Engineer: A histidine near the N terminus of serine acetyltransferase from Bacillota lies against two tyrosines of our antibody Fv.

The target is MGFNKIFYFLIKHRNNPLLGKLFTSLLKLLGLELPQSVILGKNVIFPHLGGNIVIHPDTIIGDNVNIYHGVTIGRADAHISREISKLKNIIIEDNVNLFAGAKILGKEDNLIVRSGTIVGANSVLLTSTQPNEIWVGIPAKKIGAR

The starting design is VH: QVQLQESGPGLVAPSQSLSITCTVSGFSLTAKAINWVRQPPGKGLEWLGMIVSDDYIKYNSALKSRLSISKDNSKSQVFLKMNSLHTDDTARYYCARRYQTALGYWGQGTTLTVSS VL: DIVLTQSPASLSASVGETVTITCRASGNIYYILAWYQQKQGKSPQLLVYSAANLMDGVPSRFSGSGSGTQYSLKINSLQPEDFGSYYCQHSISFLLTFGGGTKLEIK

Co-folded model of the target and the binder:
């Protein structure tokens, strides 16, 4: 059984009521922190499998999303408790590409990465985007459209 | 404590439009998705659509052309609007808040009767 | 689109009996299935999420199970308060779908 097949098997079965916690723990050992609460659309691909990927529990991910290694989807306010945090949801719409090491960090309200957005490698996105935009840098800025 | 409460017109003529309001308390509308579900008399549950926040909205594809969901965060209210009503739209209408992949918190529902 | 088929549509049982309600999906739903109870004149209440996780306060006589396309809700030793309607539901890609319901009546 190929490593790709094992990795995606764990993702697809992470909500198994008996074995789900084992599967999420194995995913974490493989470098993907993917909570059971995360909503995944169809054809969400991890082109380099795990590799220090962390996904916030209140994340919704649409269809045809690519998530490269080193991506963090999380809180910009991680120093305060989750109960006090003003971050609500992080939404990754359809056809988004999150390139290697990108950080998607919300601290207030919803952070929405609109459909077709590209977030460049090692970029730090702190605000919502519009459809089909290209964002790069630290902090990320819009540099174009597709 | 999470609470949801629906209010609507009760009785509407065919071909007219419906507007139902869901008023929430105990949580922020900016934080949680709100779903609309209806139940015709003696029938099952039918999902109508959902709104997460701002402009992120999904609809039941069979009803999409007639539905509109919106909200006013400052009033803690979500609105369901439906055009071109038929007698088949007679139902009890619920708003509900998501829990995990399911609907964990429900309003009491409001009955809409579509009759001439 | 995923279609959920519940069976039976109606079921009569006596207090103390054990019953099983079935929900069949038209495709693999990977444990993303919930069960609701609706008593006459009341709103639905969530009993089970993710196929087998009981909500707080739900009696242990309720159990959910299943995988792939076949899921079940089992109620051991029925109590008078368990009579009503039961619905299964799944969600994927932000869309929710309900089963047709099962009416559980006292014999």
């Amino acid at each position: 059984m190929g490593f790709n097949k094992i990795f995606y098997f764990l993702i697809k079965h992470r909500n198994n009521p008996l074995l789900g916690k084992l599967f999420t723990s194995l995913l974490k050992l493989l470098g993907l922190e993917l909570p059971q609460s995360v909503i995944l659309g169809k054809n969400v691909i991890f082109p380099h499998l795990g590799g220090n990927i962390v996904i916030h529990p209140d994340t919704i991910i649409g269809d045809n999303v690519n998530i490269y290694h080193g991506v963090t989807i999380g809180r910009a306010d991680a120093h305060i408790s989750r109960e006090i945090s003003k971050l609500k949801n992080i939404i990754i719409e359809d056809n988004v590409n999150l390139f290697a090491g990108a950080k998607i960090l919300g601290k207030e309200d919803n952070l929405i990465v609109r459909s077709g957005t590209i977030v460049g490698a090692n970029s730090v996105l702190l605000t919502s985007t519009q459809p089909n935009e290209i964002w790069v840098g630290i902090p990320a800025k819009k540099i174009g459209a597709r | 404590q999470v609470q949801l409460q629906e209010s609507g017109p009760g009785l509407v003529a065919p071909s007219q439009s419906l507007s139902i309001t869901c008023t929430v308390s105990g949580f922020s509308l900016t934080a949680k998705a709100i779903n609309w579900v209806r139940q015709p008399p003696g029938k099952g549950l039918e999902w109508l659509g959902m709104i997460v926040s701002d402009d992120y909205i999904k609809y039941n594809s069979a009803l999409k052309s007639r539905l509109s969901i919106s909200k006013d965060n400052s009033k803690s209210q979500v609105f369901l609007k439906m055009n071109s009503l038929h007698t088949d739209d007679t139902a009890r209408y619920y708003c509900a808040r998501r829990y995990q992949t399911a609907l964990g918190y429900w309003g009491q529902g409001t009955t809409l009767t579509v009759s001439s | 689109d995923i279609v959920l088929t519940q069976s039976p549509a109606s079921l009569s049982a006596s207090v103390g009996e054990t019953v099983t309600i079935t929900c069949r999906a038209s495709g693999n739903i990977y444990y993303i299935l919930a069960w609701y109870q609706q008593k006459q004149g009341k709103s639905p209440q969530l009993l089970v999420y993710s196929a087998a996780n009981l909500m707080d306060g739900v009696p242990s006589r309720f159990s959910g199970s299943g995988s792939g396309t076949q899921y079940s809700l089992k109620i051991n030793s029925l109590q008078p308060e368990d009579f009503g309607s039961y619905y299964c539901q799944h969600s994927i890609s932000f869309l929710l779908t309900f089963g047709g319901g099962t009416k559980l009546e006292i014999k």

How should I read the comparisons?

Analyst: Structures and binding outcomes alike are computed, not measured. Numbering is sequential along each chain, and residues without a VH or VL label are the target's. That histidine is H13, touched by VL Y30 and VL Y31.

Engineer: What about VH A33I with VH T101Y?

Analyst: Neither original residue has a steady contact. Predicted binding is greatly improved, making this the running best. The pose shifts, VH I33 rests on I60, and VH Y101 meets I39 and hydrogen-bonds to the L40 backbone. The larger side chains probably reach hydrophobic surface that was out of range.

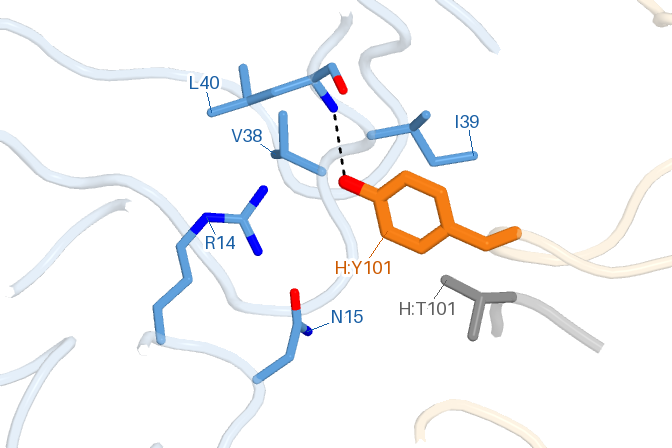
VH T101Y is shown near I39 and L40, with the old side chain gray, the new orange and target residues blue. These views use one predicted model apiece and draw its polar contacts as dashes; a bond that most other predictions lack is treated as absent in the text.

Engineer: And VH V52L with VH Y56N?

Analyst: The valine touches I91, while the tyrosine lies along E93 and D94, hydrogen-bonding to D94. The variant comes out behind in the prediction. VH N56 bonds to E93, but VH L52 finds no steady partner and VH I33 leaves I60. Lost packing may outweigh the new bonds.

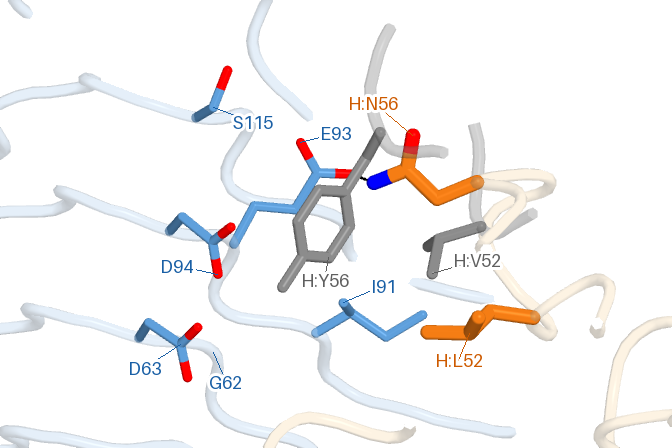
VH V52L and VH Y56N appear beside I91, E93 and D94.

Engineer: How do VH S28R and VL Y31Q fare?

Analyst: The serine has no steady partner, whereas the tyrosine covers H13, N15, N16 and P17, bonding to H13 and N16. The pair is predicted to be severely damaging. No reliable pose emerges, possibly because glutamine cannot replace the ring's broad face.

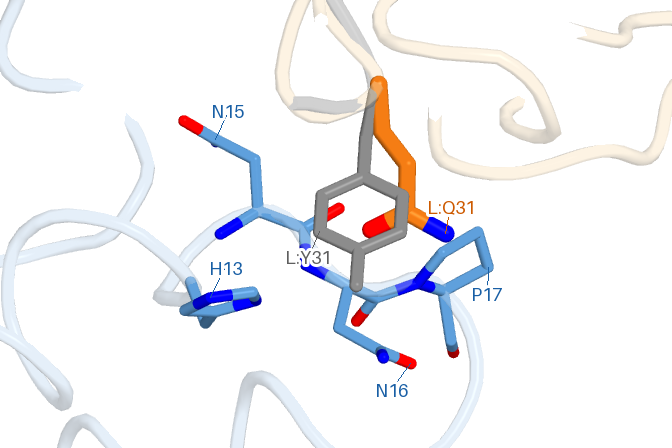
VL Y31Q is overlaid on the earlier pose near H13, N16 and P17.

Engineer: Suppose we combine VH I33L, VH Y101W and VL Y30R?

Analyst: The originals contact I60, the I39 and L40 stretch, and K12 and H13, respectively. The modelled interface deteriorates sharply, leaving no dependable placement. Tryptophan might be too bulky, or arginine repelled by K12, but the causes cannot be separated.

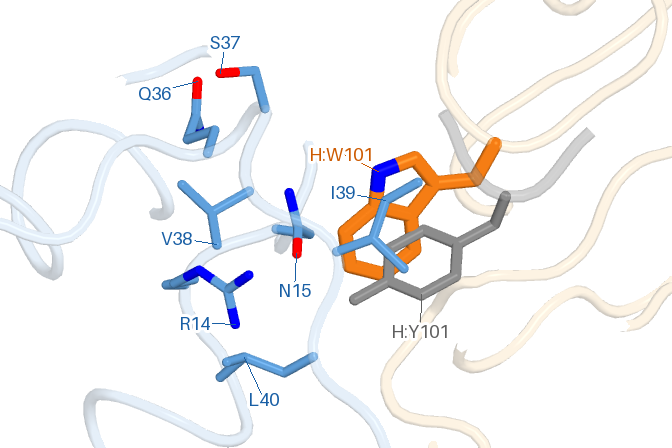
VH Y101W is drawn with R14, N15, I39 and L40.

Engineer: What of VH T30S with VL F94V?

Analyst: The threonine grazes N110, and the phenylalanine sits on I60 and G62. This is predicted to be advantageous and becomes the running best. VH S30 brushes K88, VL V94 meets I39, and the VH D55 backbone bonds to R114. The smaller side chains may permit the accompanying shift in pose.

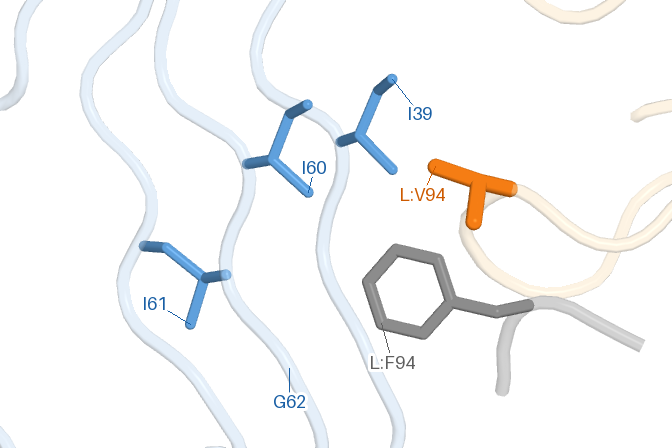
VL F94V is shown among I39, I60 and G62.

Engineer: Does VH V52P with VH S53R change things?

Analyst: The valine now rests on N89, and the serine skims N110 and I112. The variant is far less likely to bind, by the model. VH P52 has no steady contact, VH R53 reaches E83, and bonds to R114 and R14 vanish as the pose moves. Proline may distort the loop, or arginine may not fit.

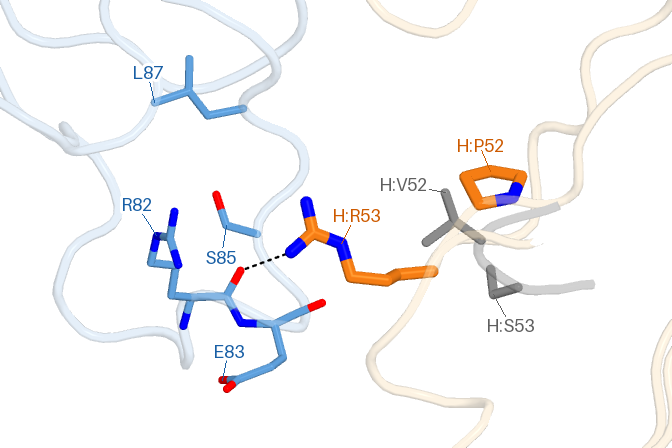
VH V52P and VH S53R appear near R82 and E83, with the old binder overlaid on the new pose.

Engineer: And VH V52N, VH S53L and VL N53A?

Analyst: The VH pair starts from those same contacts, and the VL asparagine only brushes P17. Predicted binding is greatly reduced, with no trustworthy pose. Asparagine may be too polar beside the target's isoleucines, though either other replacement could contribute.

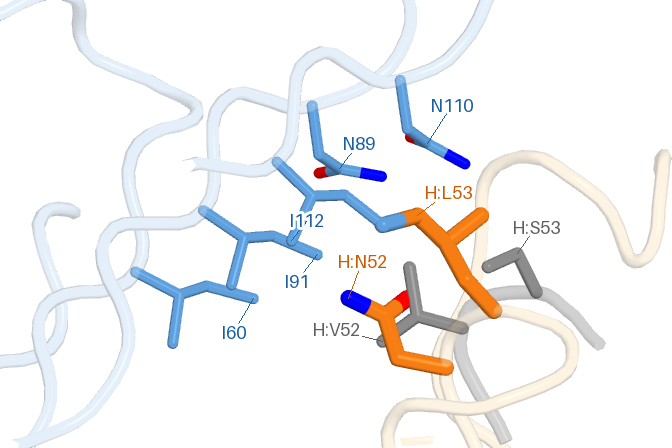
VH V52N and VH S53L are drawn with N89, I91 and I112.

Engineer: What about VH V52I, VH S53V and VH D55S?

Analyst: Besides those contacts at VH 52 and 53, the aspartate bonds to R114 through its backbone. The modelled interface improves, so all three enter the running best. VH I52 touches I91, VH V53 nestles against I91, N110 and I112, and VH S55 bonds to E93 and R114. VH S28 and VH S30 also gain bonds to K88. Branched side chains plausibly suit the isoleucine patch, while serine removes a negative charge near E93.

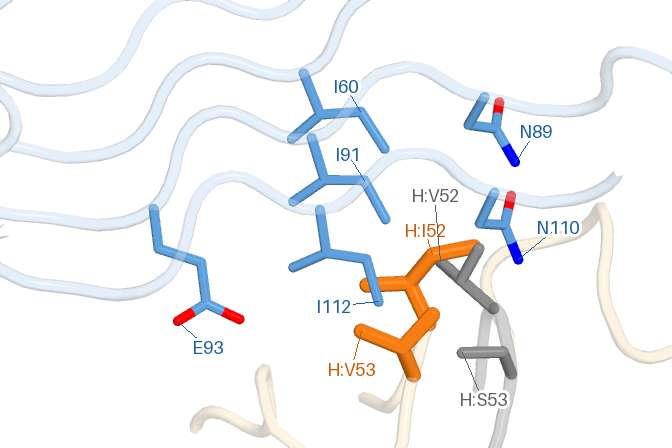
VH V52I and VH S53V are shown against I91, N110 and I112.

Engineer: How about VH A31G, VL I32N and VL I92E?

Analyst: The alanine touches K88 and bonds to N89 through its backbone. VL I32 grazes N15, and VL I92 lies against K42. The combination is predicted to be tolerated, without displacing the running best. Glycine keeps the backbone bond, VL N32 has no steady contact, and VL E92 touches K42 without a salt bridge. A new bond from VH S30 to D109 may offset lost bonds to K88 and H13.

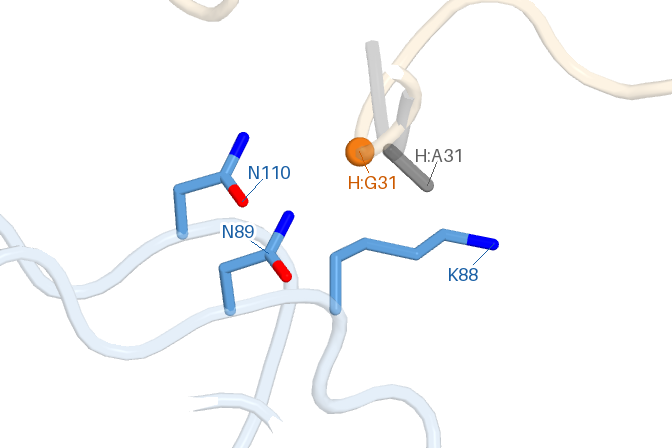
VH A31G appears beside K88, N89 and N110.

Engineer: And VH I52Y, VH Y56Q and VL I32T?

Analyst: The originals touch I91, the acidic pair E93 and D94, and, faintly, N15. This variant falls far behind in the prediction. VH Y52 spans I60 and I91, VL T32 still skims N15, and VH Q56 keeps only E93. VH V53 loses I112, so the added ring may displace its neighbours.

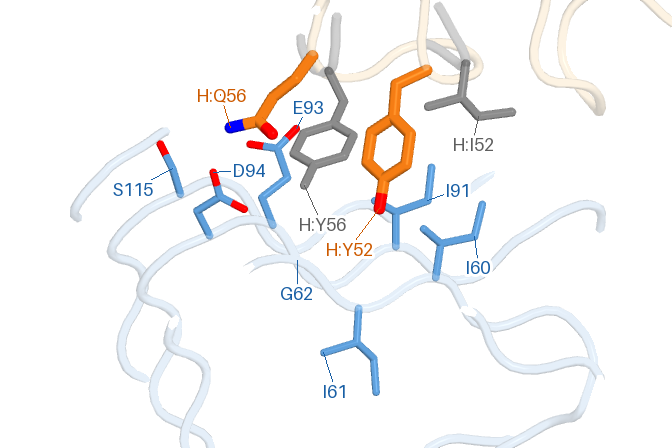
VH I52Y and VH Y56Q are drawn with I60, I91, E93 and D94.

Engineer: What happens with VH I52H and VL Y31N?

Analyst: The isoleucine rests on I91, and the tyrosine covers H13 and N15 through P17. Predicted binding drops steeply, and no convincing pose forms. Both replacements put more polar side chains where packing probably matters.

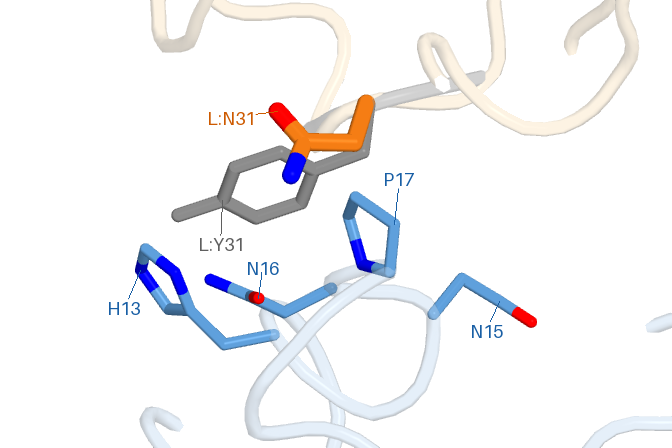
VL Y31N is overlaid on the earlier pose beside H13, N16 and P17.

Engineer: What about VH I52S, VH Y56N and VH K58R?

Analyst: These positions hold I91, the acidic pair, and a salt bridge to D94, respectively. The set is predicted to be heavily damaging, with the placement uncertain. Arginine preserves the charge, so I suspect the two smaller side chains.

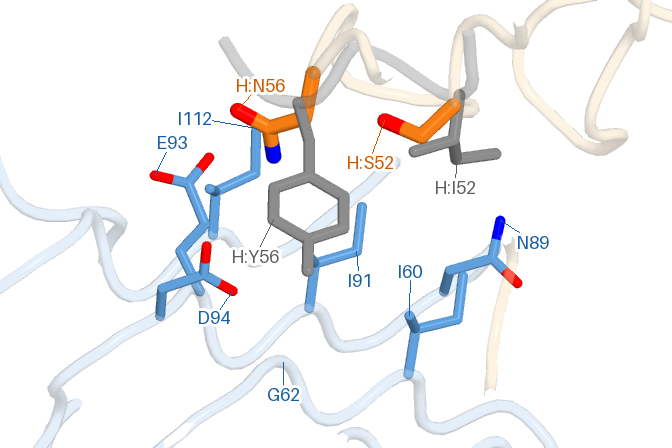
VH I52S and VH Y56N are overlaid on the earlier pose near I91, E93 and D94.

Engineer: And VH A31G with VL I92E alone?

Analyst: The originals again contact K88 and N89, and K42. Predicted binding is reduced. The N89 bond and K42 contact persist, but the VH serines' bonds to K88 and N110 go, which may be the cost. Adding VL I32N apparently compensated earlier, for reasons the contacts leave unclear.

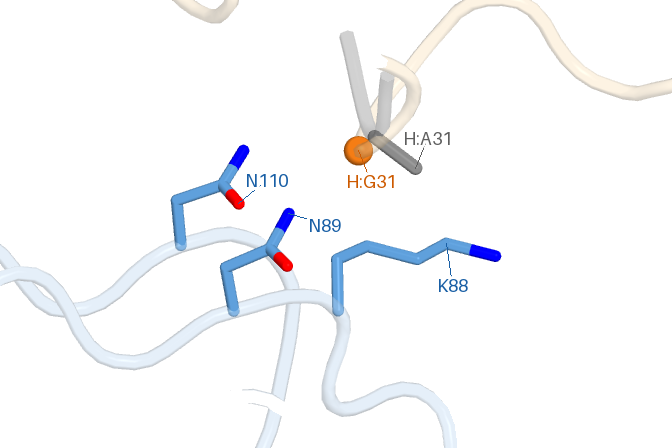
VH A31G is shown with K88, N89 and N110.

Engineer: How do VH S55T, VH Y101L and VL Y31F compare?

Analyst: The serine bonds to E93 and R114. VH Y101 now touches N15 and bonds to R14 and the Q36 and V38 backbones, while VL Y31 bonds to H13 and N16. Predicted binding is essentially unchanged, and the running best stays. VH T55 keeps the E93 bond, VH L101 touches N15, and VL F31 covers N16 and P17. The tyrosines' hydrogen bonds therefore look dispensable, and at VL 31 the ring may be what counts.

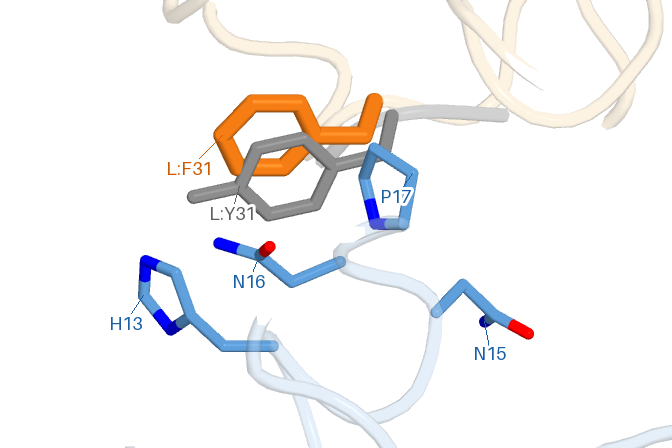
VL Y31F appears against H13, N15, N16 and P17.

Engineer: What of VH S28N with VL S50A?

Analyst: The VH serine bonds to K88, and the VL serine skims N15 and P17. The modelled interface deteriorates. Both new residues make only glancing contact, and links to I60, E93 and D94 disappear elsewhere. Losing the K88 bond may contribute, but those wider losses have no clear cause.

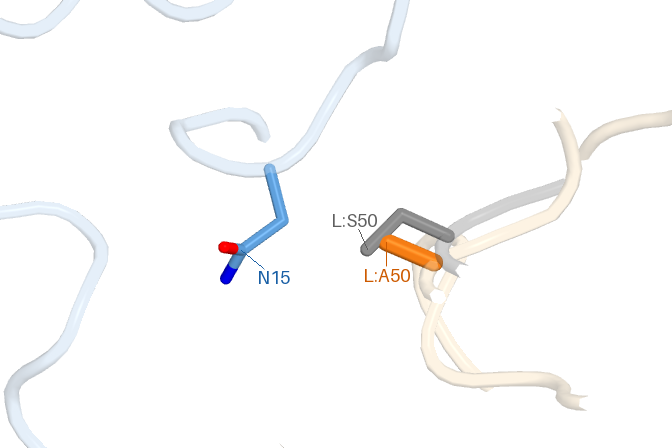
VL S50A is drawn beside N15.

Engineer: And reverting with VH V53S and VH S55D?

Analyst: The valine contacts I91, N110 and I112, and the serine bonds to E93 and R114. The variant is less likely to bind, by the model. VH S53 merely grazes N110 and I112, and VH D55 keeps only a backbone bond to R114. Since VH I52 remains, this pair evidently contributes in its own right.

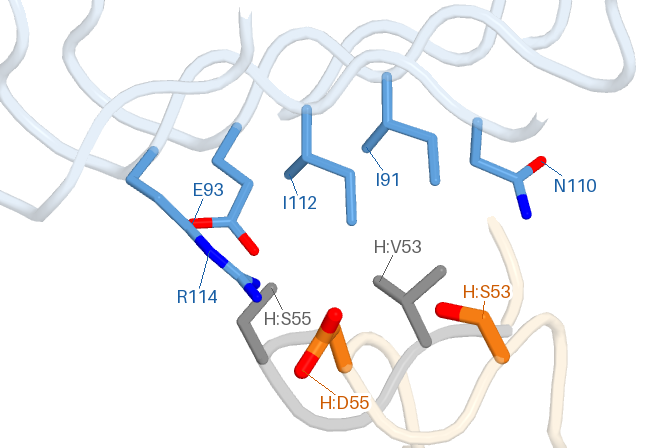
VH V53S and VH S55D are shown near I91, E93, I112 and R114.

Engineer: Which design is best overall?

Analyst: The one carrying VH T30S, A33I, V52I, S53V, D55S and T101Y, plus VL F94V. It comes out far ahead of the start in the prediction, with a confidently modelled interface.

Its sequence is VH: QVQLQESGPGLVAPSQSLSITCTVSGFSLSAKIINWVRQPPGKGLEWLGMIIVDSYIKYNSALKSRLSISKDNSKSQVFLKMNSLHTDDTARYYCARRYQYALGYWGQGTTLTVSS VL: DIVLTQSPASLSASVGETVTITCRASGNIYYILAWYQQKQGKSPQLLVYSAANLMDGVPSRFSGSGSGTQYSLKINSLQPEDFGSYYCQHSISVLLTFGGGTKLEIK

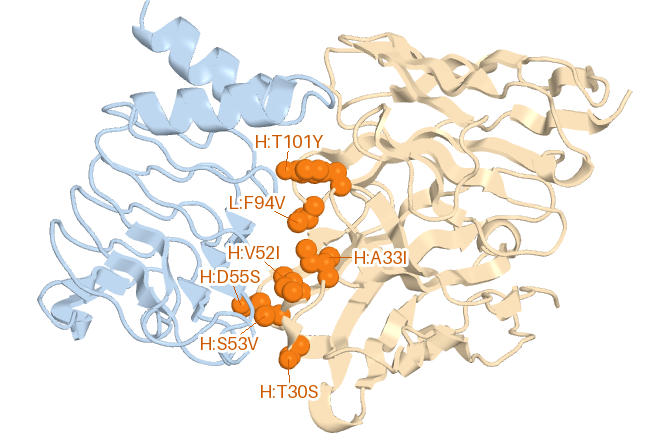
The whole complex shows the target in pale blue, the binder in pale orange and the changed side chains as orange spheres.

Engineer: So what does this target want?

Analyst: The predictions favor branched hydrophobic side chains at VH 33, 52 and 53, against I60, I91 and I112. Around them they favor small hydroxyl residues at VH 28 and 30 for K88 and at VH 55 for E93 and R114, with VH Y56 and VH K58 facing D94. At the other end, they favor aromatic rings at VL 30 and 31 over K12 through P17, and tyrosine or possibly leucine at VH 101.

They disfavor small amides in place of the rings at VL 31 and VH 56, and anything tested other than valine or isoleucine at VH 52. Because replacements came in groups, each single-position preference remains an inference.